Designing a minibinder for a MobA/VirD2-like nuclease domain

The target is a bacterial MobA/VirD2-like nuclease domain-containing protein. Its site includes a strand running from Trp66 to Leu72, a helical face bearing Leu86, Tyr90, Arg93 and Met94, and nearby loops.

Target sequence: MKGMNRIKRGTGFRGALDYVFGRDAAHKDEPGELIGGNMSGTDVRQLSREFAAVRALRPDIGKPVWHNSLRLPAGETLPPERWKTLCDDYMQRMGFTPDHPRCYVMHNDAQGQHIHVLASRVSATGAV

The starting binder has 65 residues. Its first helix lies against the target's helical face, and a short strand pairs with the target's strand.

Starting binder sequence: MDVADLSDEEMVDRGLEALAELLEDADAEGYTISPEQMARFRRENKERARRTGGREPPVFYFSIR

This is the structural model for those sequences.
């Protein structure tokens, strides 16, 4: 079962977007809300196209997707604007520049409010 | 080092450090992550990655007030 093509790294940006917007079985009853980032798109299709355009600048990068969740305990919440400010600061400290596409998708479930950060590890670097 | 060049484990470490720094700088609002919590997050995220083949993202917990 371990042919070379089957060892390639996991989901592309579209699969990650489906996950973070709650379009898979794990999140189907917890739709995500896009609350921040630096991208123009507002849905999975548009965001996927924007990520794909940047990915094409460095096709040699095998792991272009960064996906991470930040979670609060049950009973704690932040308003969307505070989440956006926190995520922008977090991304900067991680070393992402303004030219790295990213979007932030907020969820609530029984275990608490959380955010999904989805970002490109490939920078747009003025290619546009 | 460019984020495109880091391993997945290095990215997780970078994210935990970034979150800890952010929370420390905002300490007037009472946000913290203890060293024990940091160690637990590293362990739990390694196990999640192994168990799911990387399909589930790393999850970092923090508390506000």
């Amino acid at each position: 079962m371990k042919g070379m093509n089957r060892i390639k790294r996991g989901t592309g940006f579209r699969g990650a977007l489906d996950y973070v917007f709650g379009r898979d079985a794990a999140h189907k009853d917890e739709p995500g809300e896009l609350i921040g980032g630096n991208m123009s798109g507002t849905d999975v299709r548009q965001l996927s196209r924007e990520f794909a355009a940047v990915r094409a600048l460095r096709p040699d990068i095998g792991k272009p997707v960064w996906h991470n969740s930040l979670r609060l305990p049950a009973g704690e919440t932040l308003p969307p604007e505070r989440w956006k400010t926190l995520c922008d600061d977090y991304m900067q400290r991680m070393g992402f520049t303004p030219d790295h596409p990213r979007c932030y998708v907020m969820h609530n479930d029984a275990q608490g409010q959380h955010i999904h950060v989805l970002a490109s590890r490939v920078s747009a670097t003025g290619a546009v | 080092m460019d984020v495109a060049d880091l391993s997945d484990e290095e990215m997780v470490d970078r994210g935990l450090e970034a979150l800890a720094e952010l929370l420390e700088d905002a300490d007037a609002e009472g946000y913290t992550i203890s060293p024990e919590q940091m160690a637990r997050f590293r362990r739990e995220n390694k196990e999640r990655a192994r168990r799911t083949g990387g399909r589930e993202p790393p999850v970092f917990y923090f508390s506000i007030r």

All structures and binding outcomes here are computational predictions, not experimental measurements. Each variant is made from, and compared with, the current lead, which is initially the starting binder. Substitutions always refer to the binder.

Does binding to the target get worse or better with R14L and L22I together?

Prediction: Much worse, most likely. In the binder's first helix, Arg14 hydrogen-bonds to the backbone of target Met94, while Leu22 rests against target Leu86, Asp89, Tyr90 and Arg93. The variant cannot be placed reliably on the target. A leucine side chain cannot make that hydrogen bond, and isoleucine branches close to the backbone, which suits helices less well. Either could be responsible.

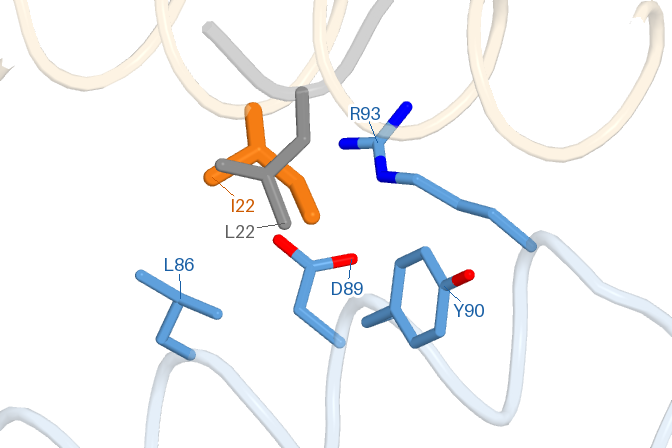
L22I is shown with target Leu86, Asp89, Tyr90 and Arg93, with the old side chain gray, the new one orange and the target's residues blue. Dashes in these pictures mark polar contacts in a single prediction; only those that persist from model to model count as bonds in the text.

Tighter or looser binding after L19Q and E21D?

Prediction: Looser. Binder Leu19, in the first helix, lies against target Tyr90, whereas Gln19 only grazes it. Binder Asp21 sits more firmly against target Arg93 than Glu21 does, but binder Phe62 loses contact with target Leu72. A polar amide is plausibly a poorer partner than leucine for the aromatic ring, though this pair alone cannot separate the substitutions.

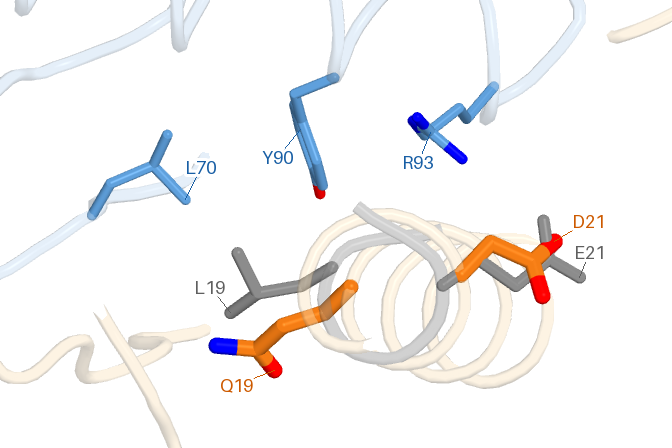
E21D and L19Q are shown with target Leu70, Tyr90 and Arg93.

Judge the A18M variant: does binding to the target drop?

Prediction: No, it holds about steady. Met18 meets the same target residues as the binder's helical Ala18: Tyr90, Arg93 and Met94. Elsewhere, binder Met11 gains target Met94 and binder Ile64 loses target Leu72. There seems to be room for a flexible side chain but little reward for it, and Ala18 stays.

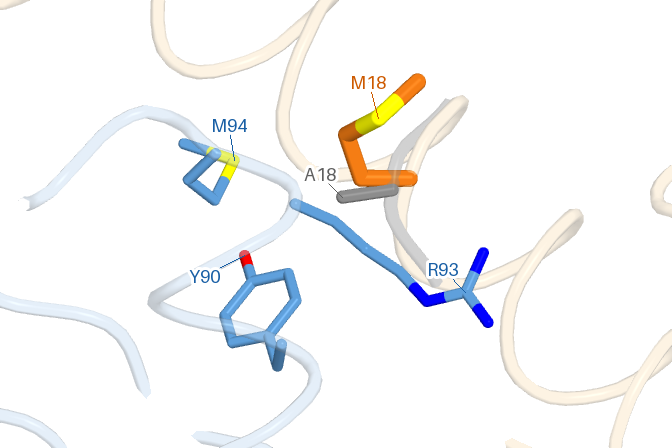
A18M is shown with target Tyr90, Arg93 and Met94.

Would V3W and M11R make the binder better?

Prediction: Probably not; it looks far worse. Val3, in the binder's opening loop, nestles against target Gly95, Phe96 and Arg121, and Met11, in its first helix, against target Trp66, Phe96 and Arg121. With both replaced, no dependable binding position emerges. Tryptophan may be too bulky, or arginine may bring a positive charge into an aromatic patch already flanked by one.

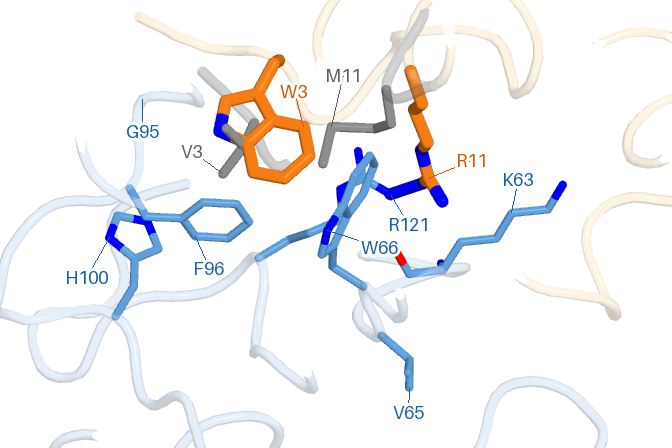
V3W and M11R are shown with target residues including Trp66, Phe96 and Arg121.

What verdict would you give E21D alone for binding the target?

Prediction: Neutral; binding is roughly flat. Glu21 and Asp21 both just brush target Arg93, so shortening this acidic side chain at the edge of the interface changes little. This points to L19Q as the likelier cause of the earlier pair's decline. The starting binder remains the current lead.

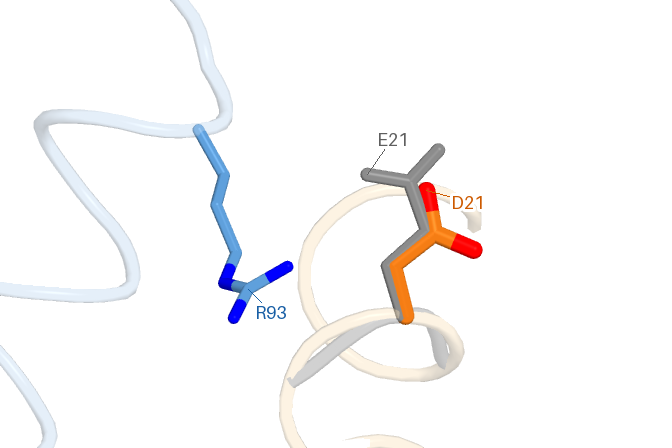
E21D is shown with target Arg93.

Is binding worse or better with E21Q and L22F?

Prediction: Most likely neither. Binder Gln21 settles against target Arg93. Phe22 keeps Leu22's contacts with target Leu86, Asp89 and Arg93 but loses Tyr90. The helical face appears to accept a larger hydrophobic residue, although the substitutions could be offsetting each other. Neither is kept.

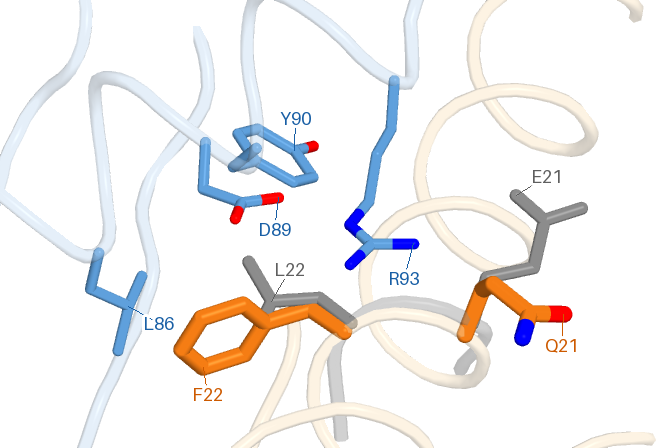
L22F and E21Q are shown with target Leu86, Asp89, Tyr90 and Arg93.

Tighter or looser binding after L22G and E56K?

Prediction: Much looser. Glycine removes the side chain that binder Leu22 sets into the target's helical face, and it tends to destabilize helices. Glu56, in a binder loop, only skims target Tyr19. The modelled complex becomes too uncertain to read, and L22G is the likelier cause, though the charge reversal may contribute.

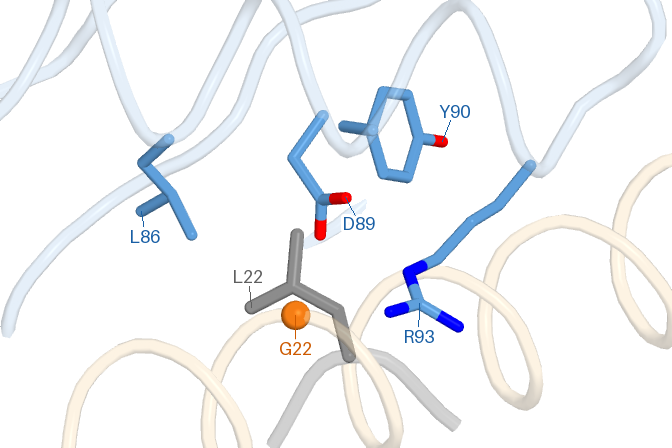
L22G is shown with target Leu86, Asp89, Tyr90 and Arg93.

Judge the P58Y variant: does binding drop?

Prediction: No, it climbs sharply. Pro58, in the binder's strand, makes backbone hydrogen bonds with target Asn68 and Ser69. Tyr58 keeps these, adds backbone pairing with target His67 and lies against target Trp66. Proline lacks a backbone NH, so replacing it can extend the strand pairing. That may be part of the gain, along with the aromatic contact. This variant becomes the current lead.

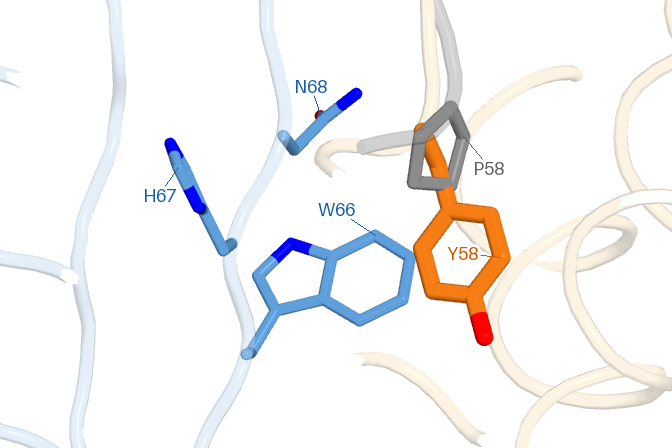
P58Y is shown with target Trp66, His67 and Asn68.

Would Y58L make the binder better?

Prediction: Probably not; it looks far worse. Like Tyr58, binder Leu58 touches target Trp66 and keeps the backbone bonds to target His67, Asn68 and Ser69. The contacts do not explain the loss, and a free backbone NH is evidently not enough on its own. Tyr58 stays.

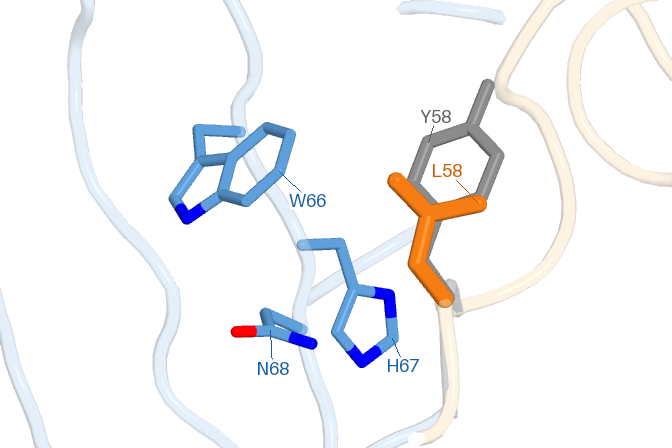
Y58L is shown with target Trp66, His67 and Asn68.

What verdict would you give A4E for binding the target?

Prediction: Strongly unfavourable; binding goes down. In the current lead, Ala4 of the binder's opening loop touches target Val128. With Glu4, the binder has no trustworthy placement. A longer, charged side chain may fit poorly against this nonpolar neighbour, even with target arginines nearby.

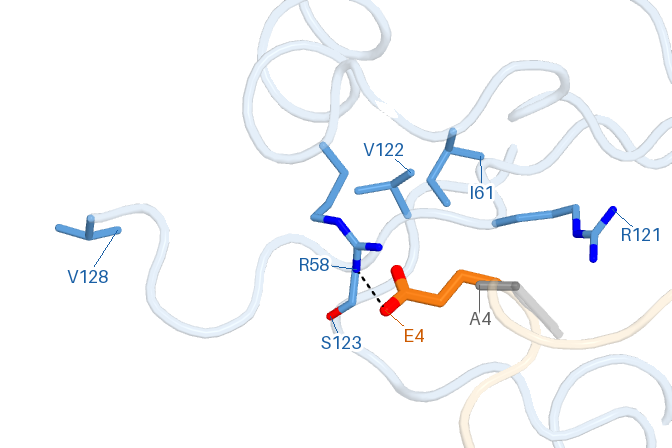
A4E is shown with target residues including Ile61, Arg121 and Val128.

Does binding get worse or better with L19P?

Prediction: Far worse, most likely. Binder Leu19's contact with target Tyr90 gives way to an unresolved binding position. Proline cannot donate the backbone hydrogen bond a helix needs, so it probably distorts the first helix as well as removing the leucine.

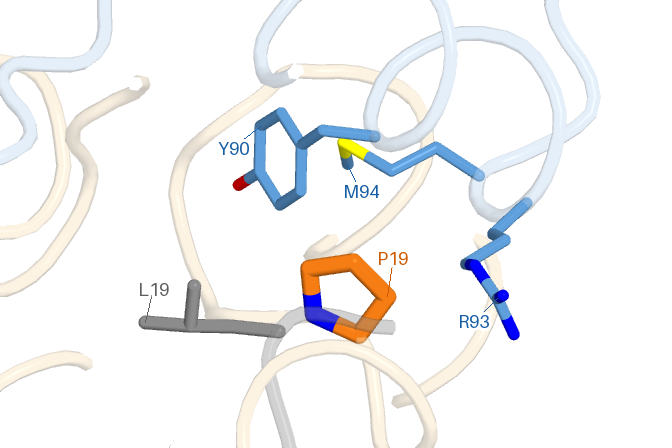
L19P is shown laid onto the earlier design's pose, with target Tyr90, Arg93 and Met94.

Tighter or looser binding after M11I and G15F?

Prediction: Much looser. In the binder's first helix, Met11 reaches target Trp66, Phe96 and Arg121, and Gly15 lightly touches target Tyr90 and Met94. No credible complex is obtained for the variant. Isoleucine may lack methionine's reach, or phenylalanine may crowd a spot where the helix runs close to the target.

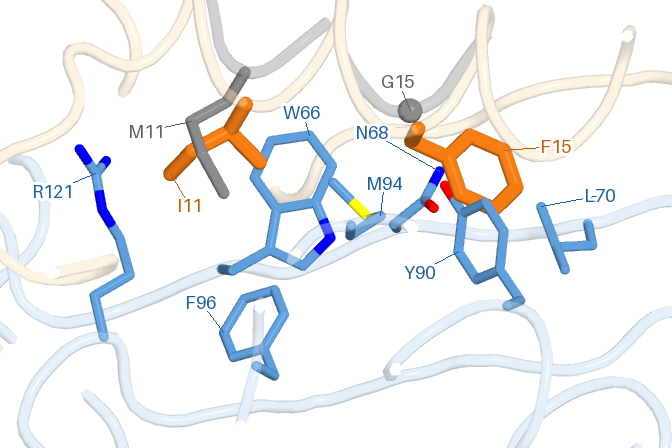
M11I and G15F are shown laid onto the earlier design's pose, with target residues including Trp66, Tyr90, Met94 and Phe96.

Judge the variant with L23F and I64L: does binding drop?

Prediction: No, it climbs. Position 23, in the binder's first helix, has no lasting target contact before or after. Near the binder's end, Ile64 touches target Leu72, Glu76 and Leu78 and bonds to Glu76 through its backbone, while Leu64 retains only the packing against Glu76. Binder Ser63 also loses its hydrogen bond to that glutamate. However, binder Tyr31 now meets target Leu72 and Pro73 and hydrogen-bonds to Glu76. The gain may come from this rearrangement, with neither substitution separately credited. Both enter the current lead.

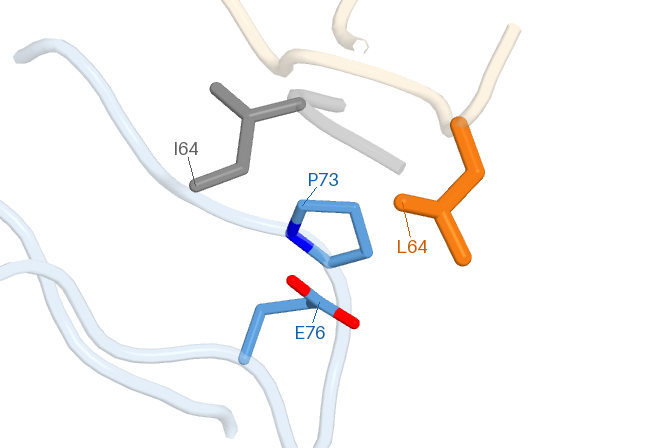
I64L is shown with target Pro73 and Glu76, with the old binder laid onto the new pose.

Would F41D and Y58V make the binder better?

Prediction: Probably, yes. Position 41, in the binder's second helix, makes no persistent target contact as either residue. Val58 preserves Tyr58's backbone bonds and its contact with target Trp66. Elsewhere, binder Leu19 reaches target Leu70, and binder Tyr31 leaves target Leu72 and Pro73 and hydrogen-bonds to target Arg82, as does the backbone of binder Glu29. Valine suits strands, and Asp41 may shift the binder's own fold, but their effects cannot be separated. Both are carried forward.

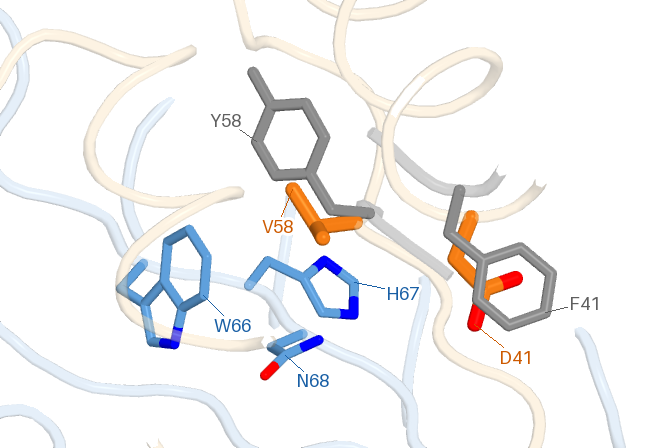
Y58V and F41D are shown with target Trp66, His67 and Asn68.

What verdict would you give V58S for binding the target?

Prediction: Neutral; binding is about flat. Binder Ser58 keeps Val58's contact with target Trp66 and its backbone bonds to target His67, Asn68 and Ser69. In this background a small polar residue serves about as well, suggesting that a large hydrophobic side chain is not required. Leucine's poor showing remains unexplained, and Val58 stays.

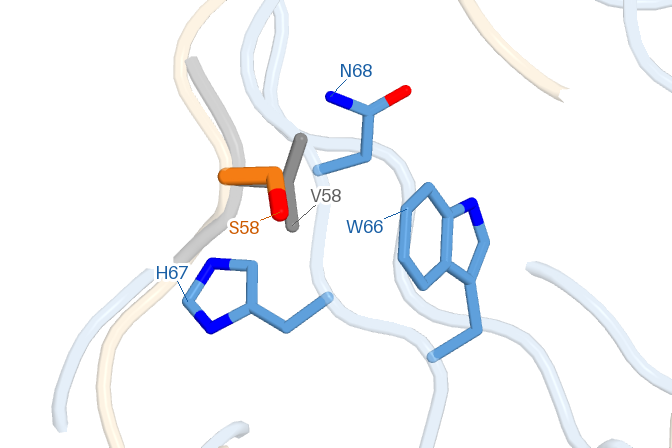
V58S is shown with target Trp66, His67 and Asn68.

Is binding worse or better with L6A and D25E?

Prediction: Much worse, most likely. The binder adopts a different pose. The backbone of its loop residue 6 now bonds to target Arg9 instead of Arg121. In the first helix, Glu25 keeps Asp25's salt bridge to target Arg93 but loses the packing against it. Leu6 may help hold the opening loop in shape, or the longer acid may fit less well.

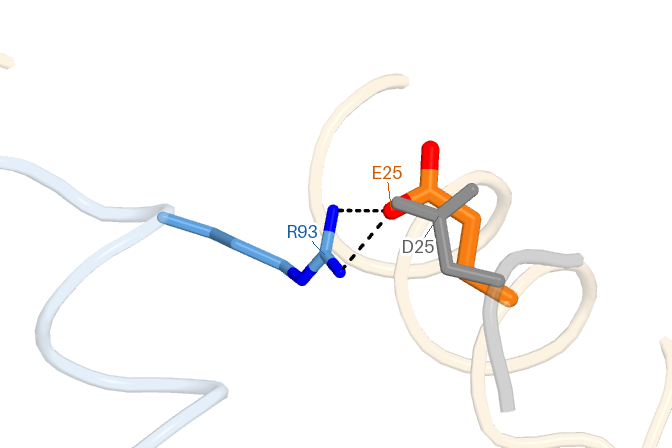
D25E is shown with target Arg93.

The best design overall carries L23F, F41D, P58V and I64L relative to the start. It is predicted to bind far better than the starting binder, and its interface is modelled with confidence.

Final binder sequence: MDVADLSDEEMVDRGLEALAELFEDADAEGYTISPEQMARDRRENKERARRTGGREPVVFYFSLR

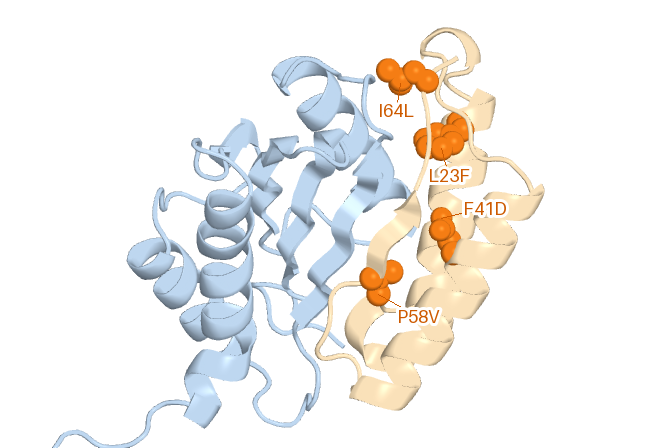
The whole final complex is shown with the target pale blue, the binder pale orange and the side chains that differ from the start as orange spheres.

The predictions favor a binder strand whose backbone pairs with target His67, Ser69 and Arg71. Binder position 58 does well with tyrosine, valine or serine, each in the background tried, and less well with proline or leucine. Binder Phe60 and Phe62 cover target Leu70, with Phe62 also reaching Leu72, Trp83 and Leu86, although neither phenylalanine was varied.

Along the binder's first helix, the predictions favor hydrophobic Met11, Leu19 and Leu22 against the target's Trp66, Phe96, Tyr90 and Leu86. Polar support comes from binder Asp8 with target Lys63 and Arg121, Arg14 with the target's Met94 backbone, Asp25 with target Arg93, and Glu29 and Tyr31 with target Arg82. Binder positions 18 and 21 tolerate the changes tried.

The clearest things to avoid in the binder are proline at 19 and glutamate at 4. Paired substitutions also caution against bulk at 3 or 15, arginine or isoleucine at 11, glutamine at 19, glycine or isoleucine at 22, and replacing Leu6, Arg14 or Asp25, though none of these was tested alone.